Researcher: The starting design is a nanobody against a bacterial DUF4160 domain-containing protein.

Target: MPVILRFKGYRFFFYSNEGAPLEPAHIHIRGTDGEAKFWLTPEVLLARNDGFNARDLKELVGVVEENRKLLMEAWNDYFA

Nanobody: EVQLVESGGGLVQAGGSLRLSCVASGIIISKRLIAWYRQPPGNERDWVATIIKEYITYADSVKGRFTVSRDNAKNTLYLQMNSLEPEDTATYYCWDFKNSIWGQGTLVTVSS

In silico complex, binder last:
Amino acid sequence: MPVILRFKGYRFFFYSNEGAPLEPAHIHIRGTDGEAKFWLTPEVLLARNDGFNARDLKELVGVVEENRKLLMEAWNDYFA
Amino acid sequence: EVQLVESGGGLVQAGGSLRLSCVASGIIISKRLIAWYRQPPGNERDWVATIIKEYITYADSVKGRFTVSRDNAKNTLYLQMNSLEPEDTATYYCWDFKNSIWGQGTLVTVSS
């Protein structure tokens, strides 16, 4: 499971098996308190949250938005 | 087969600079997500920076001091490390995201 970047104790990654059938581009984030999924297109939107509180999610959304283009290119590199 | 070879490590005093190289074969480095990681002695690998196309992101601990660049003609990725601190002492690796291939690493030692 490839990790694209880290922020504090969080890891940003893709699951390798999500390409069949291919979903819209998204990113998973894992930390000590849980895991979240964000859609990257057409805009950054929370898709799933398992365990993170609202304060942490707000911070993570900011990091995803700041890196949206990099994450989209990583998705295309991995799944194309 | 994909191979990554790091070089340019050495001993440097605090405040100094080094430039590391990662020479790639078996992939076109300008089209791939490549990352720099480092492993301090006795610790786990720690993420440093990621580059894909024109997009680059850095770990907070190195922002403003480290710069990633590449030379597409030489299929080589660079890590320019400035204002080095003893905490930057580590073996530095480049990593190809898609194939999960690591280089052998290059040791950087920063003395106070």

How does it sit?

Modeller: Mostly against the target's helical stretch from Asn67 to Tyr78 and its N-terminal segment, Pro2 to Arg6. The nanobody's CDR1 meets the helix near Asp77, CDR2 and CDR3 reach both regions, and framework Trp47 lies against the target's Leu5 and Arg6. Numbering is sequential along each chain, not an antibody scheme. All structures and outcomes here come from comparing predicted complexes, not from measurement.

Researcher: Each round modifies the current lead, initially this design. What does Tyr55→Ile do in CDR2?

Modeller: Tyr55 rests on the target's Lys69, Leu70 and Glu73. The replacement underperforms in silico, with no reliable placement of the nanobody. A shorter, branched side chain may cover that helix surface less well than a flat ring.

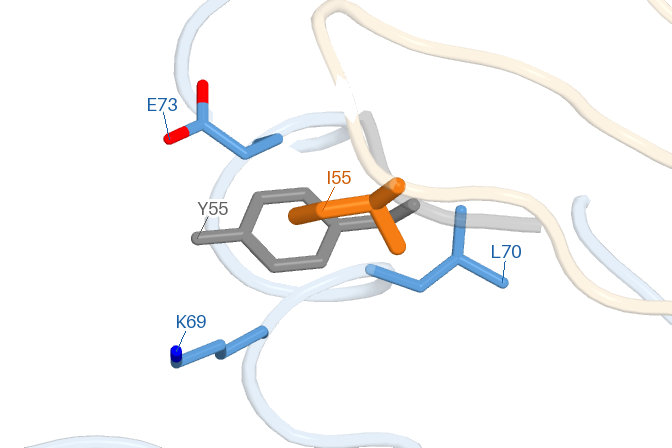
Tyr55→Ile beside Lys69, Leu70 and Glu73, with the old side chain gray, the new one orange and target residues blue. Dashes in these pictures mark polar contacts in a single prediction; the text follows the consensus of the predictions, so the two can differ.

Researcher: And Tyr55→Trp, against the same target residues?

Modeller: Predicted binding is weaker, and the pose is uncertain. Aromatic character alone seems insufficient; the indole may be too bulky.

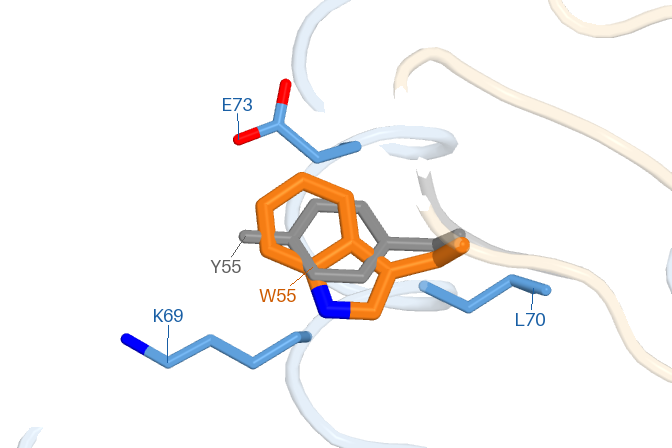
Tyr55→Trp with target Lys69, Leu70 and Glu73.

Researcher: What about Leu33→Asp + Lys53→Tyr?

Modeller: In CDR1, Leu33 touches the target's Ala74 and makes a backbone hydrogen bond to Asp77. In CDR2, Lys53 forms a salt bridge with the target's Glu73. The pair is computed to be strongly unfavorable and yields no dependable pose. Adding an acid and removing a base could both hurt against an acidic helix, but their effects cannot be separated here.

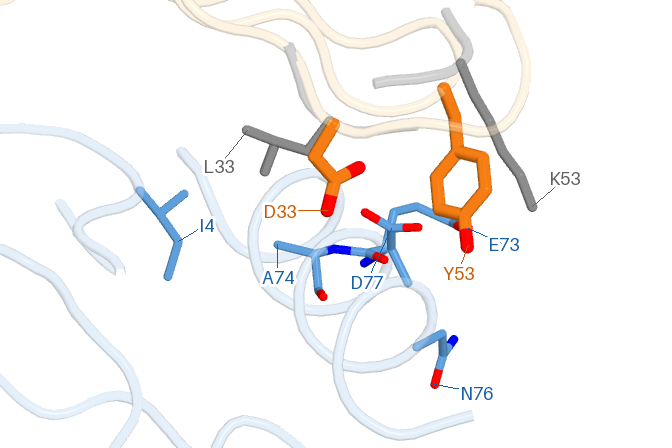
Leu33→Asp + Lys53→Tyr overlaid on the earlier pose, with target Ile4, Glu73, Ala74, Asn76 and Asp77.

Researcher: How does Arg32→Tyr fare?

Modeller: Arg32, in CDR1, pairs with the target's Asp77. The variant underperforms in silico. Its position on the target is unclear, but tyrosine cannot form that salt bridge, which is the likely cost.

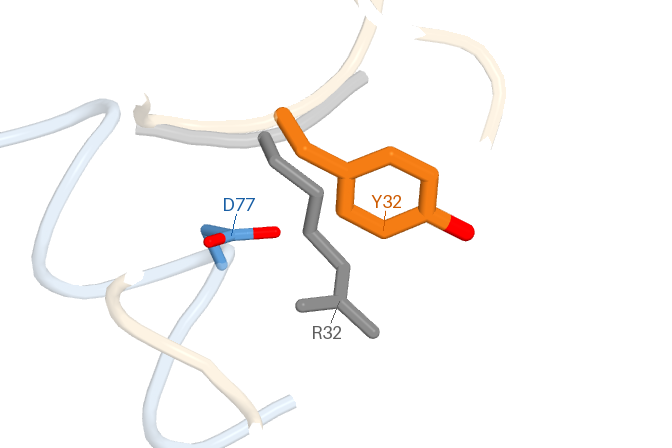
Arg32→Tyr with target Asp77.

Researcher: And Lys53→Ile by itself?

Modeller: That changes the partner of the target's Glu73. Predicted binding is much weaker, and no convincing complex emerges. A hydrocarbon side chain offers the carboxylate no countercharge, suggesting that this salt bridge matters.

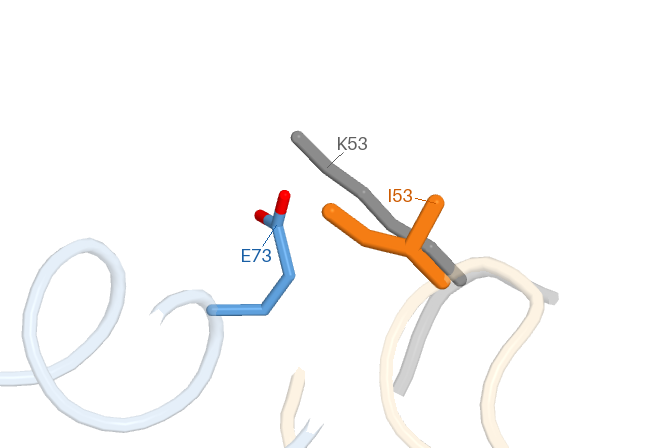
Lys53→Ile overlaid on the earlier pose, with target Glu73.

Researcher: What happens with Phe97→Gln in CDR3?

Modeller: Phe97 sits among the target's Pro2, Ile4, Phe14, Ala74 and Tyr78. The variant outperforms the starting design in silico and becomes the current lead. Gln97 stays against Tyr78 and hydrogen-bonds to Asp77 and the Ala74 backbone. Elsewhere, the nanobody's Asp46 gains a salt bridge with the target's Arg6, while its Lys98 loses a hydrogen bond to the Asp77 backbone. The new bonds may help, as may shedding a bulky ring.

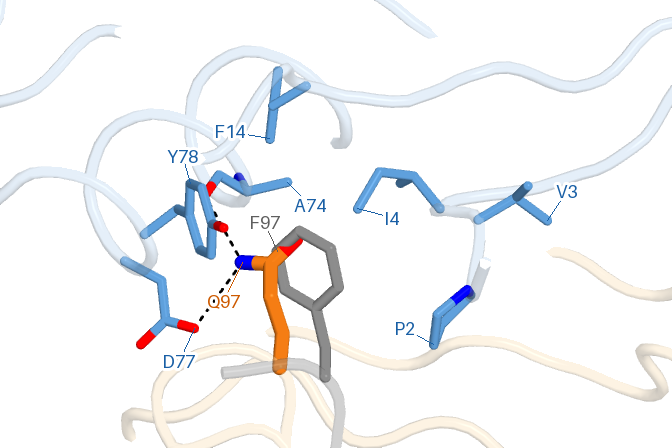
Phe97→Gln with target Pro2, Val3, Ile4, Phe14, Ala74, Asp77 and Tyr78.

Researcher: What does Thr50→Asp + Tyr55→Arg do in CDR2?

Modeller: Thr50 hydrogen-bonds to the target's Ile4 backbone, and Tyr55 covers its Lys69, Leu70 and Glu73. The combination underperforms badly in silico, leaving the arrangement unresolved. Aspartate may be costly to bury beside the strand, and arginine could repel Lys69; either or both could be responsible.

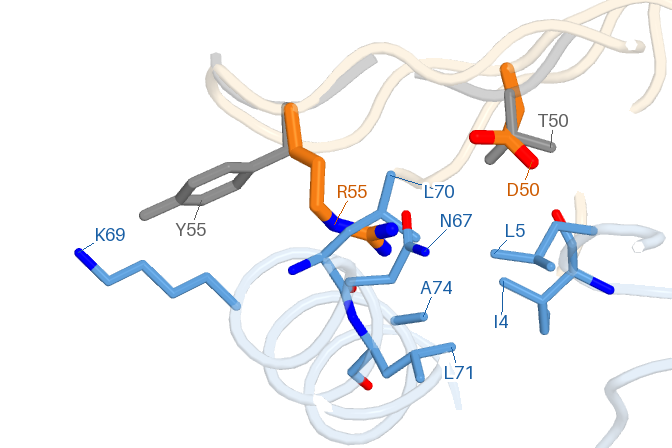
Thr50→Asp + Tyr55→Arg overlaid on the earlier pose, with target Ile4, Leu5, Asn67, Lys69, Leu70, Leu71 and Ala74.

Researcher: And Tyr55→Trp, now with Gln97 present?

Modeller: The tyrosine still lies on the target's Lys69, Leu70 and Glu73. This time the replacement is computed to be highly unfavorable, again without a trustworthy pose. Changing CDR3 apparently does nothing to accommodate the larger ring.

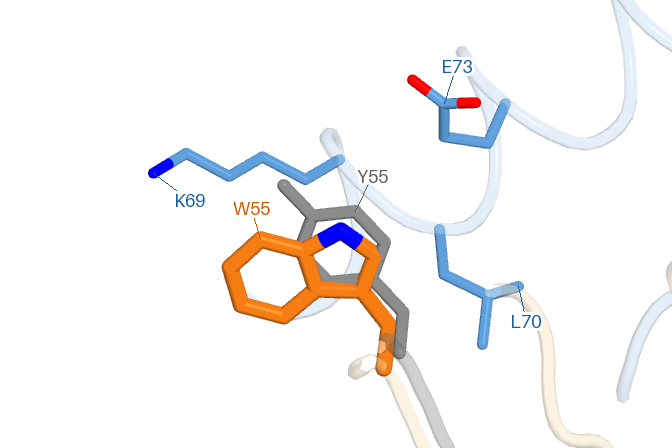
Tyr55→Trp with target Lys69, Leu70 and Glu73.

Researcher: How about Arg32→Lys + Ile52→Val?

Modeller: Arg32 bridges to the target's Asp77, while Ile52 in CDR2 touches its Leu70, Glu73 and Asp77. Predicted binding is stronger, so both enter the current lead. Lys32 keeps the salt bridge, and Val52 keeps Leu70 and Glu73 but no longer reaches Asp77. The nanobody's Lys98 also gains a hydrogen bond to the target's Tyr78 backbone. Smaller side chains of the same chemistry may fit more easily, though neither can be credited alone.

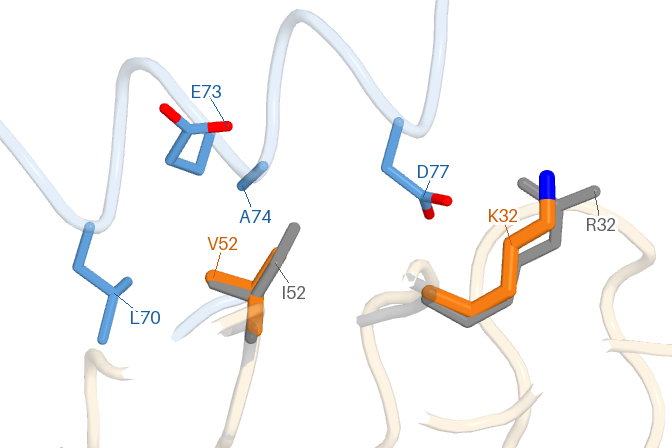
Arg32→Lys + Ile52→Val with target Leu70, Glu73, Ala74 and Asp77.

Researcher: What about Gln97→Glu?

Modeller: Gln97 now touches the target's Phe14 and Tyr78, and hydrogen-bonds to Asp77 and the Ala74 backbone. Predicted binding is far weaker, with no settled pose. Glutamate has nearly the same shape, but cannot donate those hydrogen bonds and would probably put negative charge beside Asp77.

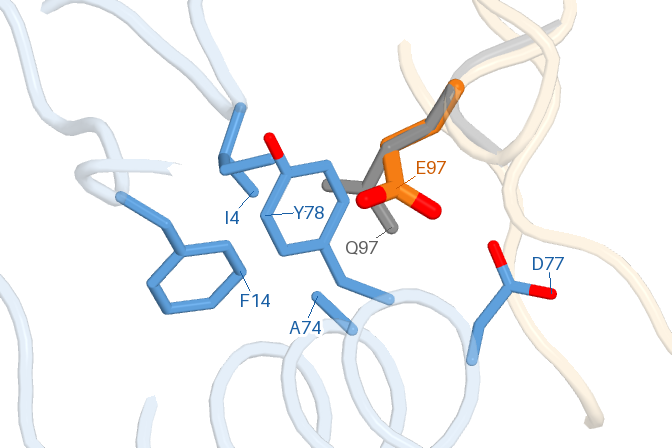
Gln97→Glu overlaid on the earlier pose, with target Ile4, Phe14, Ala74, Asp77 and Tyr78.

Researcher: And Tyr55→Asn?

Modeller: Tyr55 spans the target's Lys69, Leu70 and Glu73, and replacing it is computed to be unfavorable. Asn55 keeps Lys69 and Leu70 but loses Glu73, so it is probably too small to cover the patch.

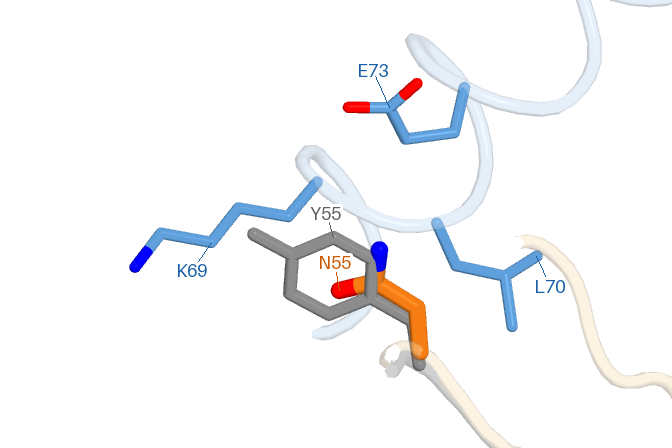
Tyr55→Asn with target Lys69, Leu70 and Glu73.

Researcher: What does Leu33→Glu do?

Modeller: In the current lead, Leu33 nestles against the target's Ile4, Ala74 and Asp77, keeping its backbone hydrogen bond. The variant underperforms in silico by a wide margin and cannot be placed reliably. A carboxylate likely suits neither the nonpolar neighbours nor Asp77, consistent with the earlier pair containing Asp33.

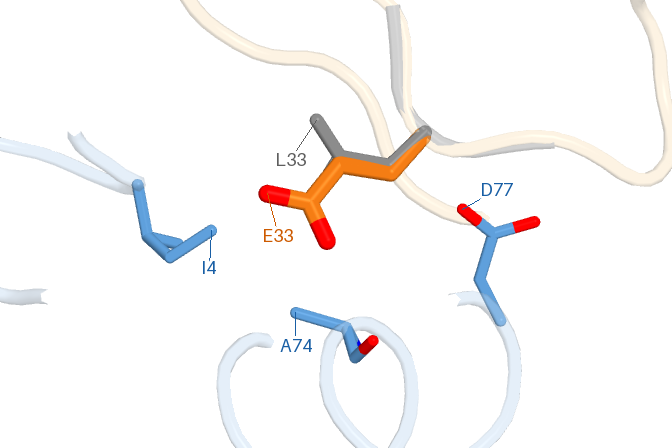
Leu33→Glu overlaid on the earlier pose, with target Ile4, Ala74 and Asp77.

Researcher: How does Gln97→Val fare?

Modeller: The glutamine contacts the target's Phe14 and Tyr78, with hydrogen bonds to Ala74 and Asp77. Valine is computed to be favorable and joins the current lead. It touches the target's Pro2 and Tyr78. The nanobody's Leu33 loses contact with Ile4, and its Tyr37 and Lys98 lose hydrogen bonds to the backbones of the target's Val3 and Tyr78. The contacts do not explain the gain, but glutamine's hydrogen bonds are evidently dispensable.

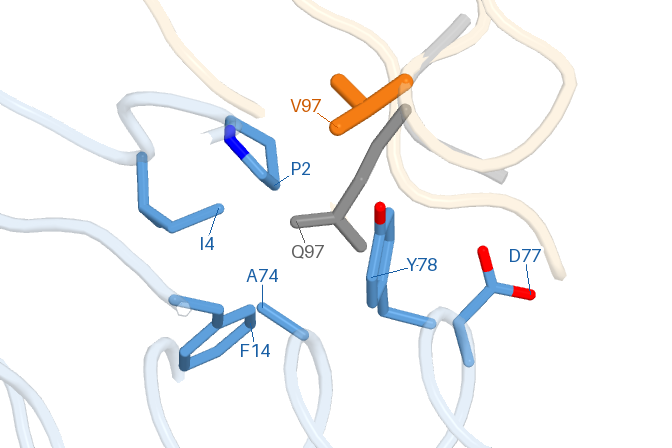
Gln97→Val with target Pro2, Ile4, Phe14, Ala74, Asp77 and Tyr78.

Researcher: And Thr57→Val in CDR2?

Modeller: Thr57 lies against the target's Leu5 and Leu70 and hydrogen-bonds to Asn67. This variant outperforms the current lead in silico and takes its place. Val57 keeps both leucine contacts and gives up the hydrogen bond. Exchanging a hydroxyl for a methyl preserves the shape and plausibly suits the nonpolar surroundings better.

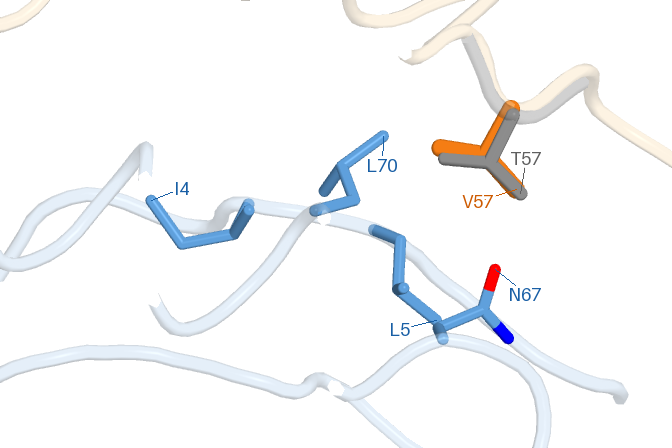
Thr57→Val with target Ile4, Leu5, Asn67 and Leu70.

Researcher: What about Val97→Phe, the original residue?

Modeller: Val97 touches the target's Pro2 and Tyr78. With phenylalanine, predicted binding is weaker. The ring keeps those neighbours and adds Ile4, Phe14 and Ala74, while the nanobody's Tyr37 and Asp46 regain their links to the target's Val3 and Arg6. The extra contacts do not account for this result; perhaps the ring crowds the site.

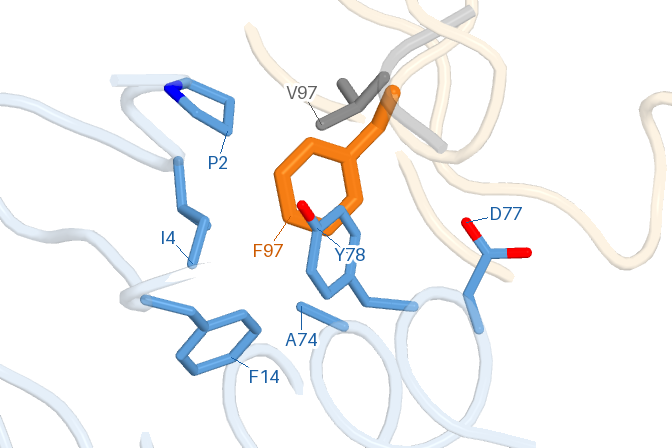
Val97→Phe with target Pro2, Ile4, Phe14, Ala74, Asp77 and Tyr78.

Researcher: What happens with Thr50→Gly?

Modeller: Thr50 leans on the target's Ile4 and hydrogen-bonds to its backbone. The replacement is computed to be very unfavorable, and the docking becomes uncertain. Glycine has no side chain for either interaction and may also loosen the nanobody's own strand.

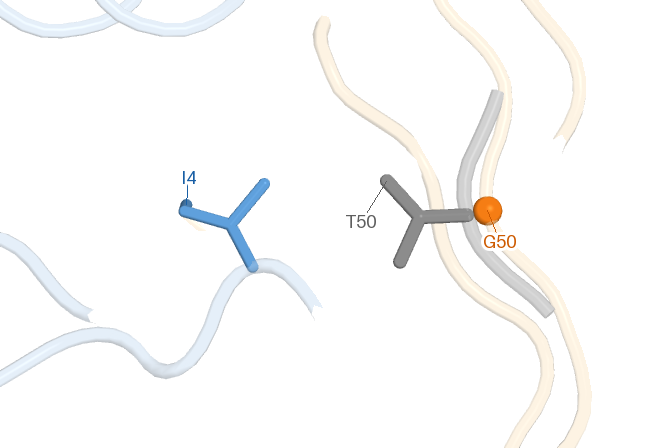
Thr50→Gly overlaid on the earlier pose, with target Ile4.

Researcher: And Tyr55→Asp?

Modeller: The ring still covers the target's Lys69, Leu70 and Glu73. Aspartate underperforms severely in silico. It touches Lys69 and Leu70 and forms a salt bridge with Lys69, but sits close to the like-charged Glu73. The nanobody's Val52 gains contact with Ala74, while its Lys53 loses the Glu73 salt bridge. Repulsion, that lost pairing and the missing ring probably outweigh the gains.

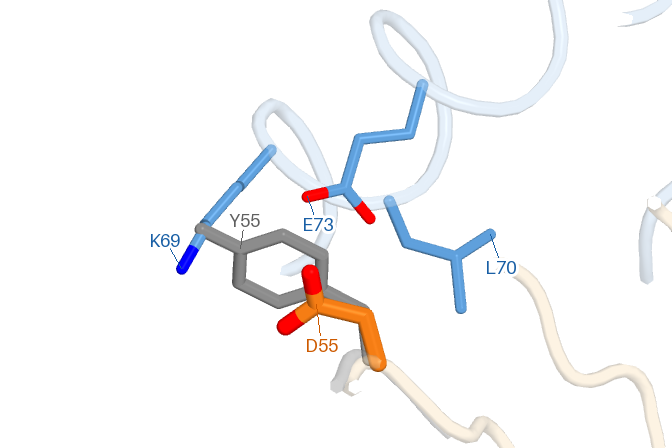
Tyr55→Asp with target Lys69, Leu70 and Glu73.

Researcher: Which design comes out best overall?

Modeller: The one carrying Arg32→Lys + Ile52→Val + Thr57→Val + Phe97→Val. Its predicted binding is much stronger than the starting design's, and its interface is modelled with confidence.

Its sequence: EVQLVESGGGLVQAGGSLRLSCVASGIIISKKLIAWYRQPPGNERDWVATIVKEYIVYADSVKGRFTVSRDNAKNTLYLQMNSLEPEDTATYYCWDVKNSIWGQGTLVTVSS

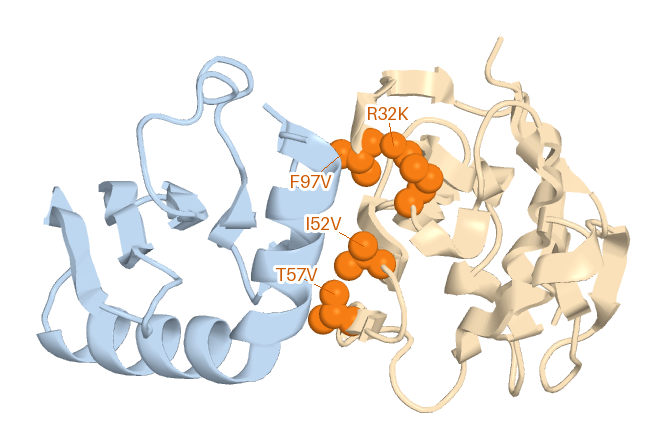
The whole final complex, with the target pale blue, the nanobody pale orange and side chains differing from the start as orange spheres.

Researcher: So what does this target want from a binder?

Modeller: The predictions favor positive charges facing its acidic helix: the binder's Lys32 at Asp77 and Lys53 at Glu73. They favor Tyr55 across the target's Lys69, Leu70 and Glu73, Thr50 bonded to its Ile4 backbone, and Leu33 against its Ala74. Compact nonpolar side chains do well at binder position 57, by Leu5 and Leu70, and at 97, by Pro2 and Tyr78. Val52 also fits, though it appears only together with Lys32. The binder's Trp47, Trp95 and Lys98 complete the interface, but their alternatives are untested.

The predictions argue against acids at binder positions 33, 55 and 97, removing the charge at 32 or 53, stripping the side chain from 50, and replacing Tyr55 with something bulkier or smaller. At position 97, they prefer a small, uncharged side chain to a ring that touches more of the target.